# A nanobody against a LexA family protein, variant by variant

The starting design is a 119-residue nanobody that rests all three CDR loops, and part of its framework, against a mostly helical surface of a LexA family protein from Clostridiaceae.

Starting nanobody: QVQLVESGGGVVQPGRSLRLSCAASGFTSDEYVMGWYRQAPGKQRELVAYISSSKGRTNYADSVKGRFTISRDNSKNTMYLQMNSLKPEDTAVYYCARYDLDAGPIWYWGQGTQVTVSS

Target: MITEKQKKVLKAIHYYINANGISPSMRNLCDLLGLKSKSTIYSHLSNLQRDGFITKIDTIPRSIKITDAGLKEIKR

Folding the sequences together gives this model.
Amino acid sequence: MITEKQKKVLKAIHYYINANGISPSMRNLCDLLGLKSKSTIYSHLSNLQRDGFITKIDTIPRSIKITDAGLKEIKR
Amino acid sequence: QVQLVESGGGVVQPGRSLRLSCAASGFTSDEYVMGWYRQAPGKQRELVAYISSSKGRTNYADSVKGRFTISRDNSKNTMYLQMNSLKPEDTAVYYCARYDLDAGPIWYWGQGTQVTVSS
Repeated sequence: MITEKQKKVLKAIHYYINANGISPSMRNLCDLLGLKSKSTIYSHLSNLQRDGFITKIDTIPRSIKITDAGLKEIKR
Repeated sequence: QVQLVESGGGVVQPGRSLRLSCAASGFTSDEYVMGWYRQAPGKQRELVAYISSSKGRTNYADSVKGRFTISRDNSKNTMYLQMNSLKPEDTAVYYCARYDLDAGPIWYWGQGTQVTVSS
């Protein structure tokens, strides 16, 4: 189940990768979205991964990748 | 309709300054990222700087850090790029771009403004 907030997080990841050429950190996403809490971002990322819109490896920094399904969701 | 209009480009000598403006109109999203990108002949378009609508957070390409400053005036819906200590390698077409985070198409682009730095 993707919410408007989750789609916004997905779009922020997409923007960051296109602008910087590397995957964002949690702090990068908090800064971009104006959020104070990393736990909120982490929850949204976990749901996006569960629903197949991103992949990530929790122990590897900057490991977020957007799937083909995620790219289609951004363009809707 | 939505529109981005760049202005402020020109021909200047090395070491001089220019200020670019990008006026935005017709957009309904409050959550966006706006930025400046540049493209020199025969090269790929590259990021120069961006600024988010949320708290005005900024980011700069390494090649321009300390020389360029991005800012925005929300009352005028206008983004600026102050370019100091210009070098010949800054010669490019500079594009204003906007990416809405909450609605609409992914990217909006202006038509570009030419910046030429030469003796």

All structures and changes in binding here are computed, not measured. Numbering is sequential along each chain, with no antibody scheme.

From CDR3, the binder's Tyr99, Leu101 and Trp107 lie along the target helix bearing Lys11, His14 and Tyr15. The binder's Val33, Tyr37 and Tyr50 also meet that Tyr15. Salt bridges join binder Glu31 to target Lys8, and binder Arg57 to target Asp31. Each variant is made from the best design so far, the current lead.

## The aromatic residues of CDR3

What happens on changing tyrosine 99 to threonine and tryptophan 107 to phenylalanine? The variant is predicted to bind far worse than the start. Tyr99 originally lies against the target's Lys11, His14 and Tyr15, while Trp107 covers its Tyr15 and Asn18. With both reduced in size, the nanobody cannot be placed reliably, and this pair alone cannot show which mutation is responsible.

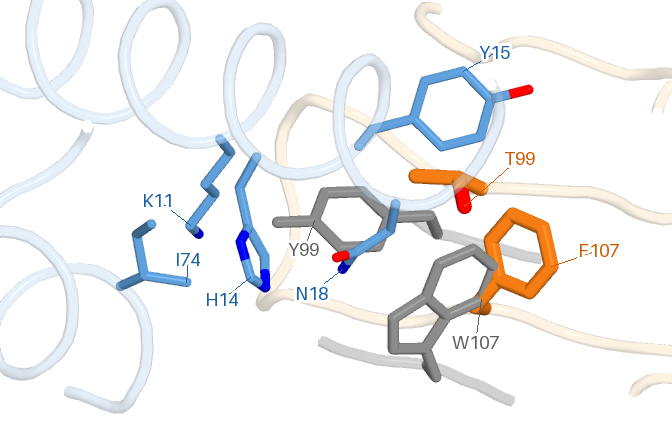
Tyrosine 99 to threonine and tryptophan 107 to phenylalanine, with old side chains gray, new ones orange, and target residues including Lys11, His14, Tyr15 and Asn18 blue. Dashes in these pictures mark polar contacts in a single prediction; a bond that most other predictions lack is treated as absent in the text.

What about tyrosine 99 to alanine on its own? It too falls far behind in the prediction, so the start remains the current lead. Alanine removes the ring and hydroxyl of a residue that hydrogen-bonds to the target's His14 and Lys11 backbone. No dependable binding arrangement emerges, suggesting that Tyr99 anchors the loop.

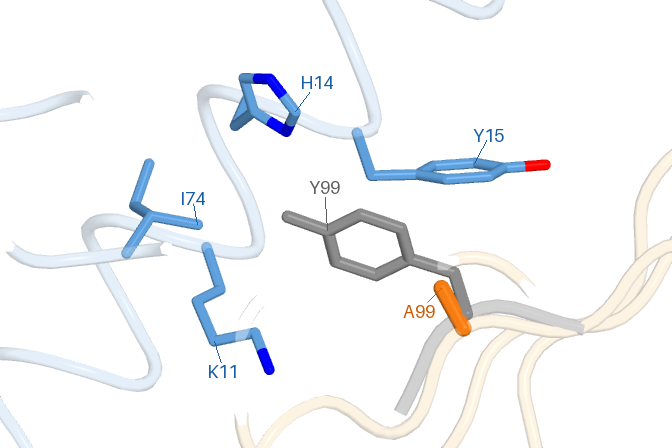
Tyrosine 99 to alanine, laid onto the starting pose beside target Lys11, His14, Tyr15 and Ile74.

## CDR2 and its neighbours

How does the design respond to serine 52 to threonine with arginine 57 to asparagine? It comes out ahead in the prediction and becomes the current lead. Thr52, with its extra methyl group, rests on target Leu32, which serine only grazes. Asn57 trades the salt bridge to target Asp31 for a hydrogen bond to that residue's backbone.

Nearby, binder Lys55 gains contact with target Gly34, while some other contacts lapse, including binder Ser54's hydrogen bond to the backbone of target Leu33. A closer fit may outweigh the lost charge pair, but neither mutation can be credited separately.

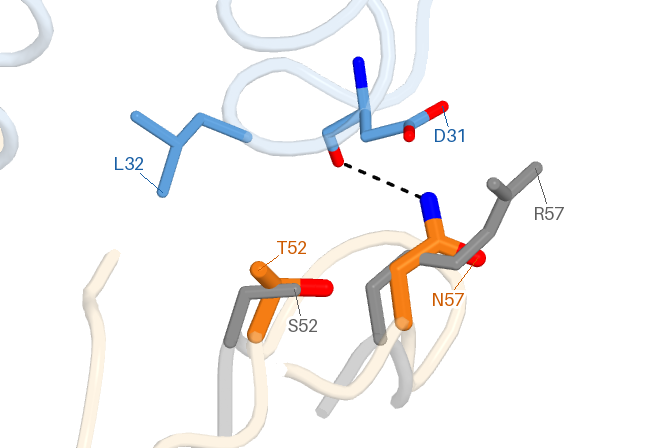
Serine 52 to threonine and arginine 57 to asparagine, beside target Asp31 and Leu32.

What comes of pairing tyrosine 50 to methionine with leucine 101 to aspartate? The modelled interaction gets much weaker, and the nanobody's position becomes uncertain. In the current lead, Tyr50 sits against target Tyr15 and Leu32, and Leu101 against target Lys11 and Ala12. Losing the ring could be costly, as could putting a charge into a nonpolar contact, and the two effects are entangled here.

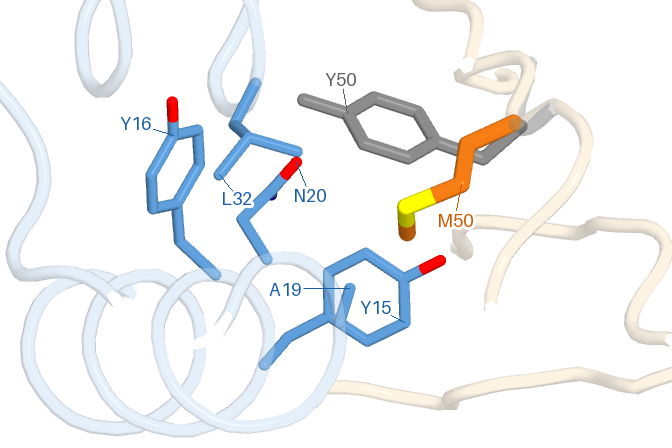
Tyrosine 50 to methionine, laid onto the current lead's pose near target Tyr15, Tyr16, Ala19 and Leu32.

In CDR1, how does valine 33 to methionine fare? It scores far below the current lead. Valine touches the target's Tyr15, and methionine reaches its Leu32 as well, so the contacts do not explain the drop. Perhaps a long, flexible side chain fits this space less comfortably than a short, branched one.

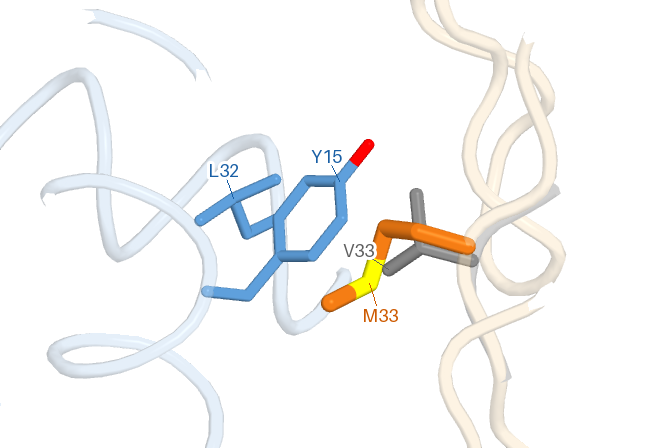
Valine 33 to methionine, next to target Tyr15 and Leu32.

Back in CDR2, what does serine 54 to isoleucine do? Predicted binding stays about the same, and serine is kept. It only skims the target from Asp31 to Gly34, and isoleucine likewise just brushes target Leu33 and Gly34. Elsewhere, binder Val33 regains target Leu32 while binder Trp107 loses target Asn18. The added hydrophobic bulk seems to find little to hold.

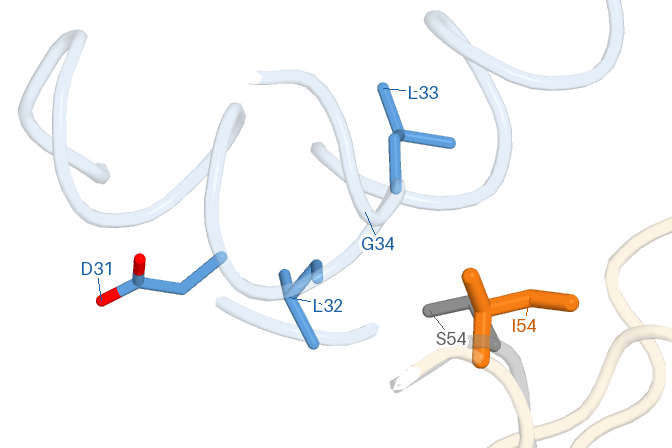
Serine 54 to isoleucine, alongside target Asp31, Leu32, Leu33 and Gly34.

And serine 54 to glycine? The prediction is again about level, leaving the current lead unchanged. Glycine makes no lasting contact with the target. Since both enlarging and removing the side chain make little difference, this position probably contributes little.

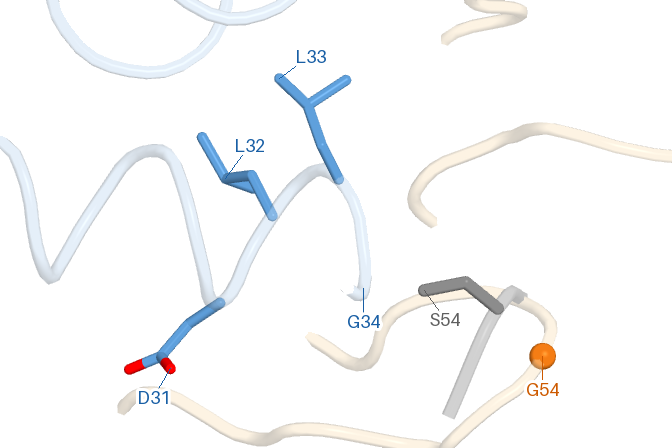
Serine 54 to glycine, with the target stretch from Asp31 to Gly34.

## Along CDR3

How does tyrosine 99 to alanine behave with the revised CDR2 in place? It is predicted to bind far worse than the current lead. Without the ring against target Lys11, His14 and Tyr15, the model again finds no trustworthy placement. The CDR2 mutations apparently cannot make up for it.

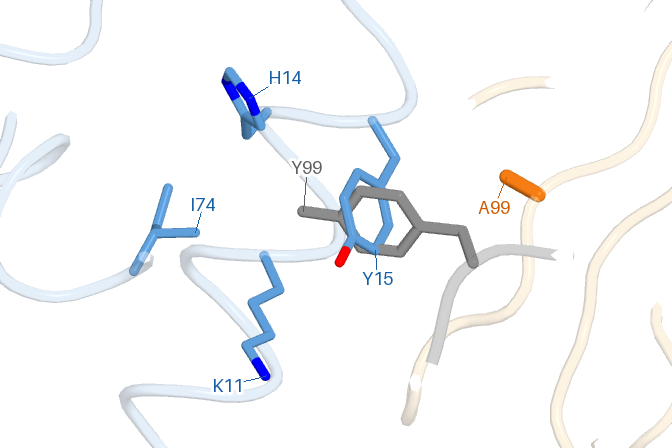
Tyrosine 99 to alanine, facing target Lys11, His14, Tyr15 and Ile74.

What follows from tryptophan 107 to leucine? The variant comes out behind in the prediction. Tryptophan spans the target's Tyr15 and Asn18, whereas leucine holds no steady contact, and binder Tyr99 also stops packing against target His14. The broad indole ring may both cover the helix and support its neighbour.

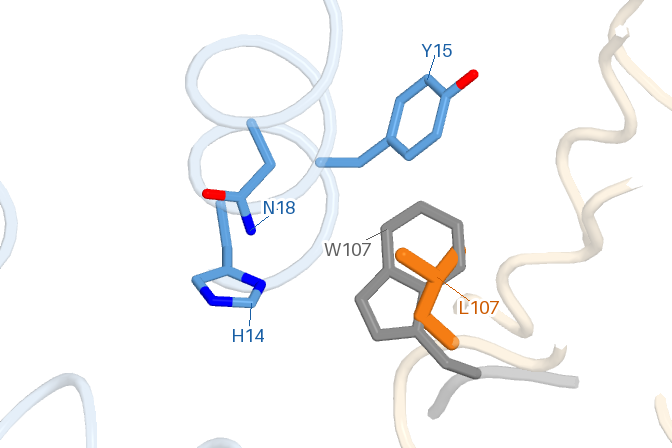
Tryptophan 107 to leucine, near target His14, Tyr15 and Asn18.

Does aspartate 102 to glutamate make a difference? The variant scores about even with the current lead and is not carried forward. Aspartate only grazes target Lys8 and Lys11. Glu102 hydrogen-bonds to that Lys11 through its own backbone, while binder Trp107 loses touch with target Asn18. The charge is unchanged, and the extra length yields no salt bridge.

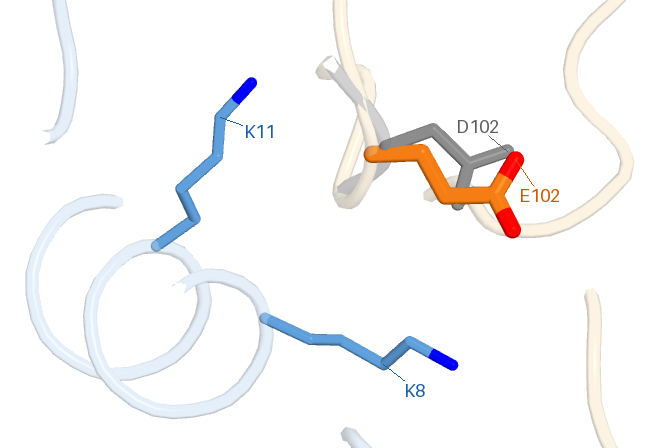
Aspartate 102 to glutamate, beside target Lys8 and Lys11.

What is the effect of isoleucine 106 to glutamate? The modelled interaction gets stronger, making this variant the current lead. Isoleucine leans on target Lys11 and Ile74, yet glutamate has no consistent partner, so direct contacts do not account for the gain. One possibility is that a negative charge suits a neighbourhood containing the target's Lys11, Lys75 and Arg76.

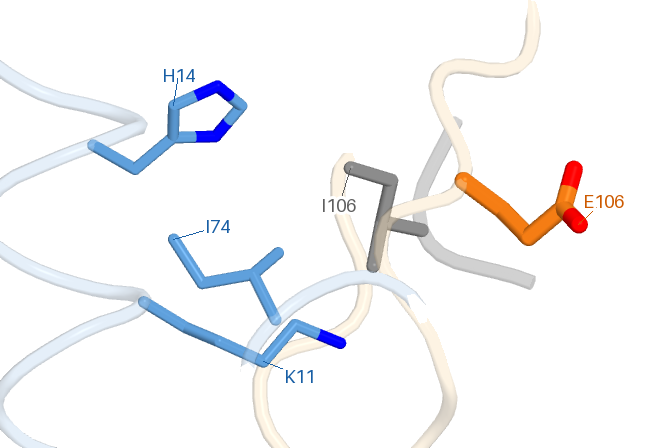
Isoleucine 106 to glutamate, with target Lys11, His14 and Ile74.

## Across CDR2 and CDR3

Where does tyrosine 50 to isoleucine leave the design? Far behind in the prediction, with no reliable docking arrangement. Isoleucine is hydrophobic but presumably cannot reproduce the flat ring's reach across target Tyr15 and Leu32. Losing Tyr50 could therefore explain the earlier variant containing Met50, although the effect of its Asp101 remains unknown.

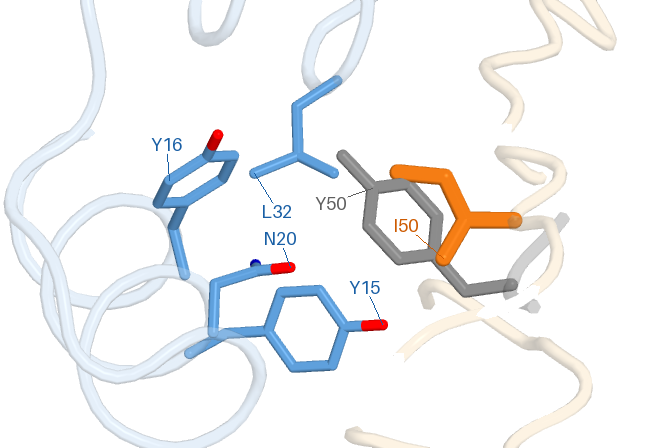
Tyrosine 50 to isoleucine, among target Tyr15, Tyr16, Asn20 and Leu32.

How about aspartate 100 to tyrosine? This variant is predicted to bind worse. Both residues hydrogen-bond to target Lys11 through their backbone, so the contacts offer no explanation. Aspartate may help shape CDR3, or its charge may complement the target's lysines from a distance.

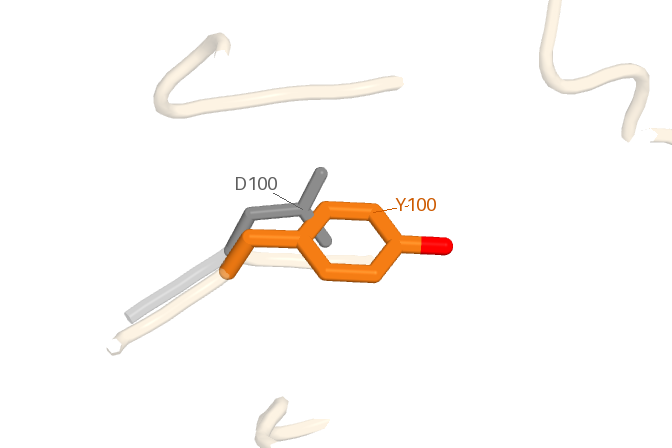
Aspartate 100 to tyrosine, with no target residue close enough to be drawn.

What changes with asparagine 57 to tyrosine? Predicted binding hardly moves, and Asn57 stays. Tyrosine still lies against target Asp31 but lacks the hydrogen bond to its backbone, and binder Lys55 loses target Gly34. That hydrogen bond looks dispensable, perhaps because the larger ring compensates.

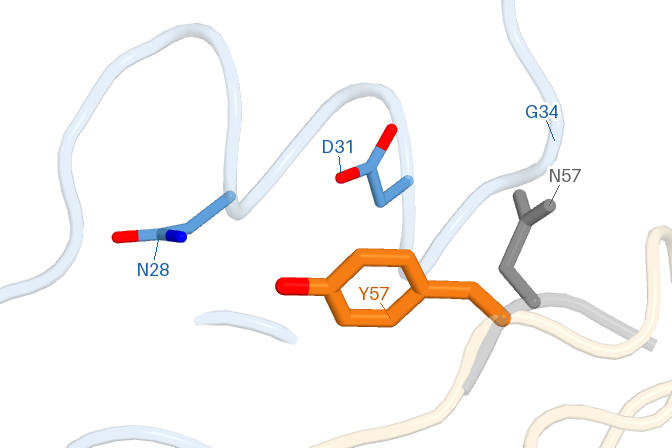
Asparagine 57 to tyrosine, near target Asn28, Asp31 and Gly34.

How does tryptophan 107 to arginine compare? It scores below the current lead. Arginine keeps contact with target Tyr15 but not Asn18, and binder Tyr99 again loses its packing against target His14. Leucine has the same side effect, which supports the idea that tryptophan's shape helps organize this patch.

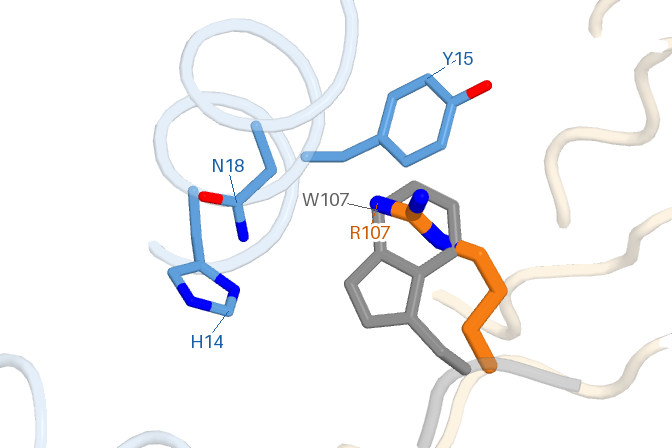
Tryptophan 107 to arginine, facing target His14, Tyr15 and Asn18.

## The middle of CDR3

What does glycine 104 to arginine bring? The variant is predicted to bind better and takes over as the current lead. Glycine's backbone hydrogen-bonds to target Lys11, whereas arginine extends to target Lys75, lying against it and hydrogen-bonding to its backbone. Binder Glu106 now also forms a salt bridge with that lysine.

Adding a positive charge beside a lysine might seem unfavorable, but arginine is also a long hydrogen-bond donor, well suited to a backbone carbonyl. It may steady the end of the target chain where Glu106 can pair with it.

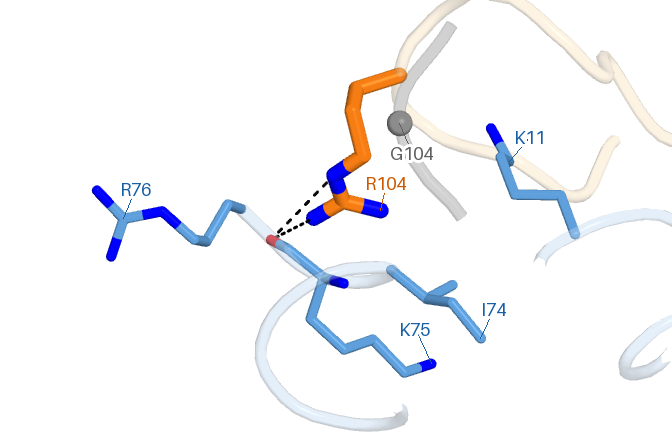
Glycine 104 to arginine, with target Lys11, Ile74, Lys75 and Arg76.

## CDR1 beside the target's Tyr15

What happens with valine 33 to tyrosine? The modelled interaction gets weaker, so valine stays. Tyrosine keeps valine's contacts with target Tyr15 and Leu32, adds a hydrogen bond to that leucine's backbone, and reaches target Ala12. Binder Lys55 gains a hydrogen bond to the backbone of target Gly34, but binder Leu101 loses its own contact with Ala12.

As with methionine, a larger residue touches more yet fares worse, possibly through crowding. Size cannot be the whole explanation, since the bulkier tyrosine costs less.

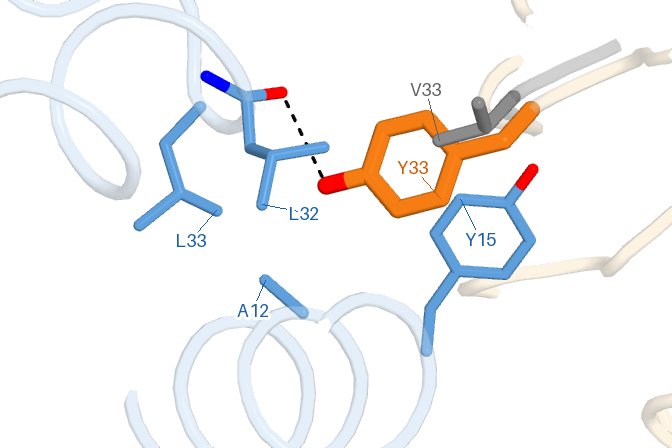
Valine 33 to tyrosine, among target Ala12, Tyr15, Leu32 and Leu33.

## The whole interface

The best design carries serine 52 to threonine, arginine 57 to asparagine, glycine 104 to arginine and isoleucine 106 to glutamate. It is predicted to bind far better than the start, with a confidently modelled interface.

Final nanobody: QVQLVESGGGVVQPGRSLRLSCAASGFTSDEYVMGWYRQAPGKQRELVAYITSSKGNTNYADSVKGRFTISRDNSKNTMYLQMNSLKPEDTAVYYCARYDLDARPEWYWGQGTQVTVSS

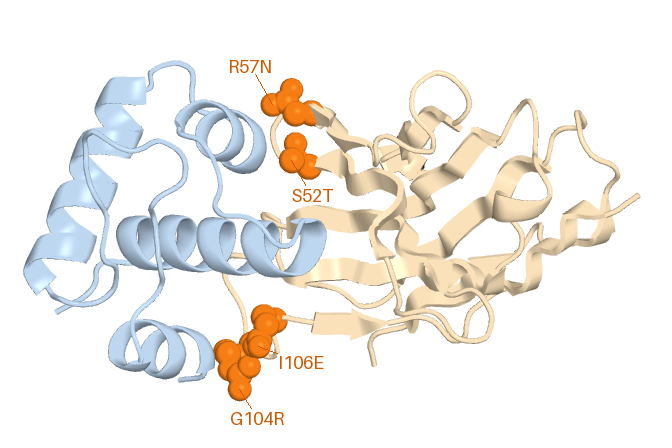
The final complex, with the target pale blue, the binder pale orange, and side chains that differ from the start as orange spheres.

The predictions favor an aromatic core around the target's Tyr15. On the binder, that means Tyr99 to pack along the helix and hydrogen-bond to target His14, Tyr50 to bridge toward target Leu32, and Trp107 to extend toward target Asn18. Compact Val33 fits alongside them. The binder's Glu31, Tyr37, Leu47 and Leu101 also make contacts, though no variant tests them individually.

Around this core, the predictions favor binder Thr52 and Asn57, as a pair, against target Leu32 and Asp31, with tyrosine about as good at position 57. In CDR3 they prefer aspartate at 100, arginine's long hydrogen-bond donor at 104 and an acid at 106, the latter two engaging target Lys75. Binder position 54 tolerates different sizes, and 102 accepts either acid.

The mutations to avoid, by these predictions, are those that strip the rings from binder positions 50, 99 or 107, enlarge Val33, or swap Asp100 for a bulky aromatic. The predicted gains come from keeping the core intact and adjusting fit and charge at its edges.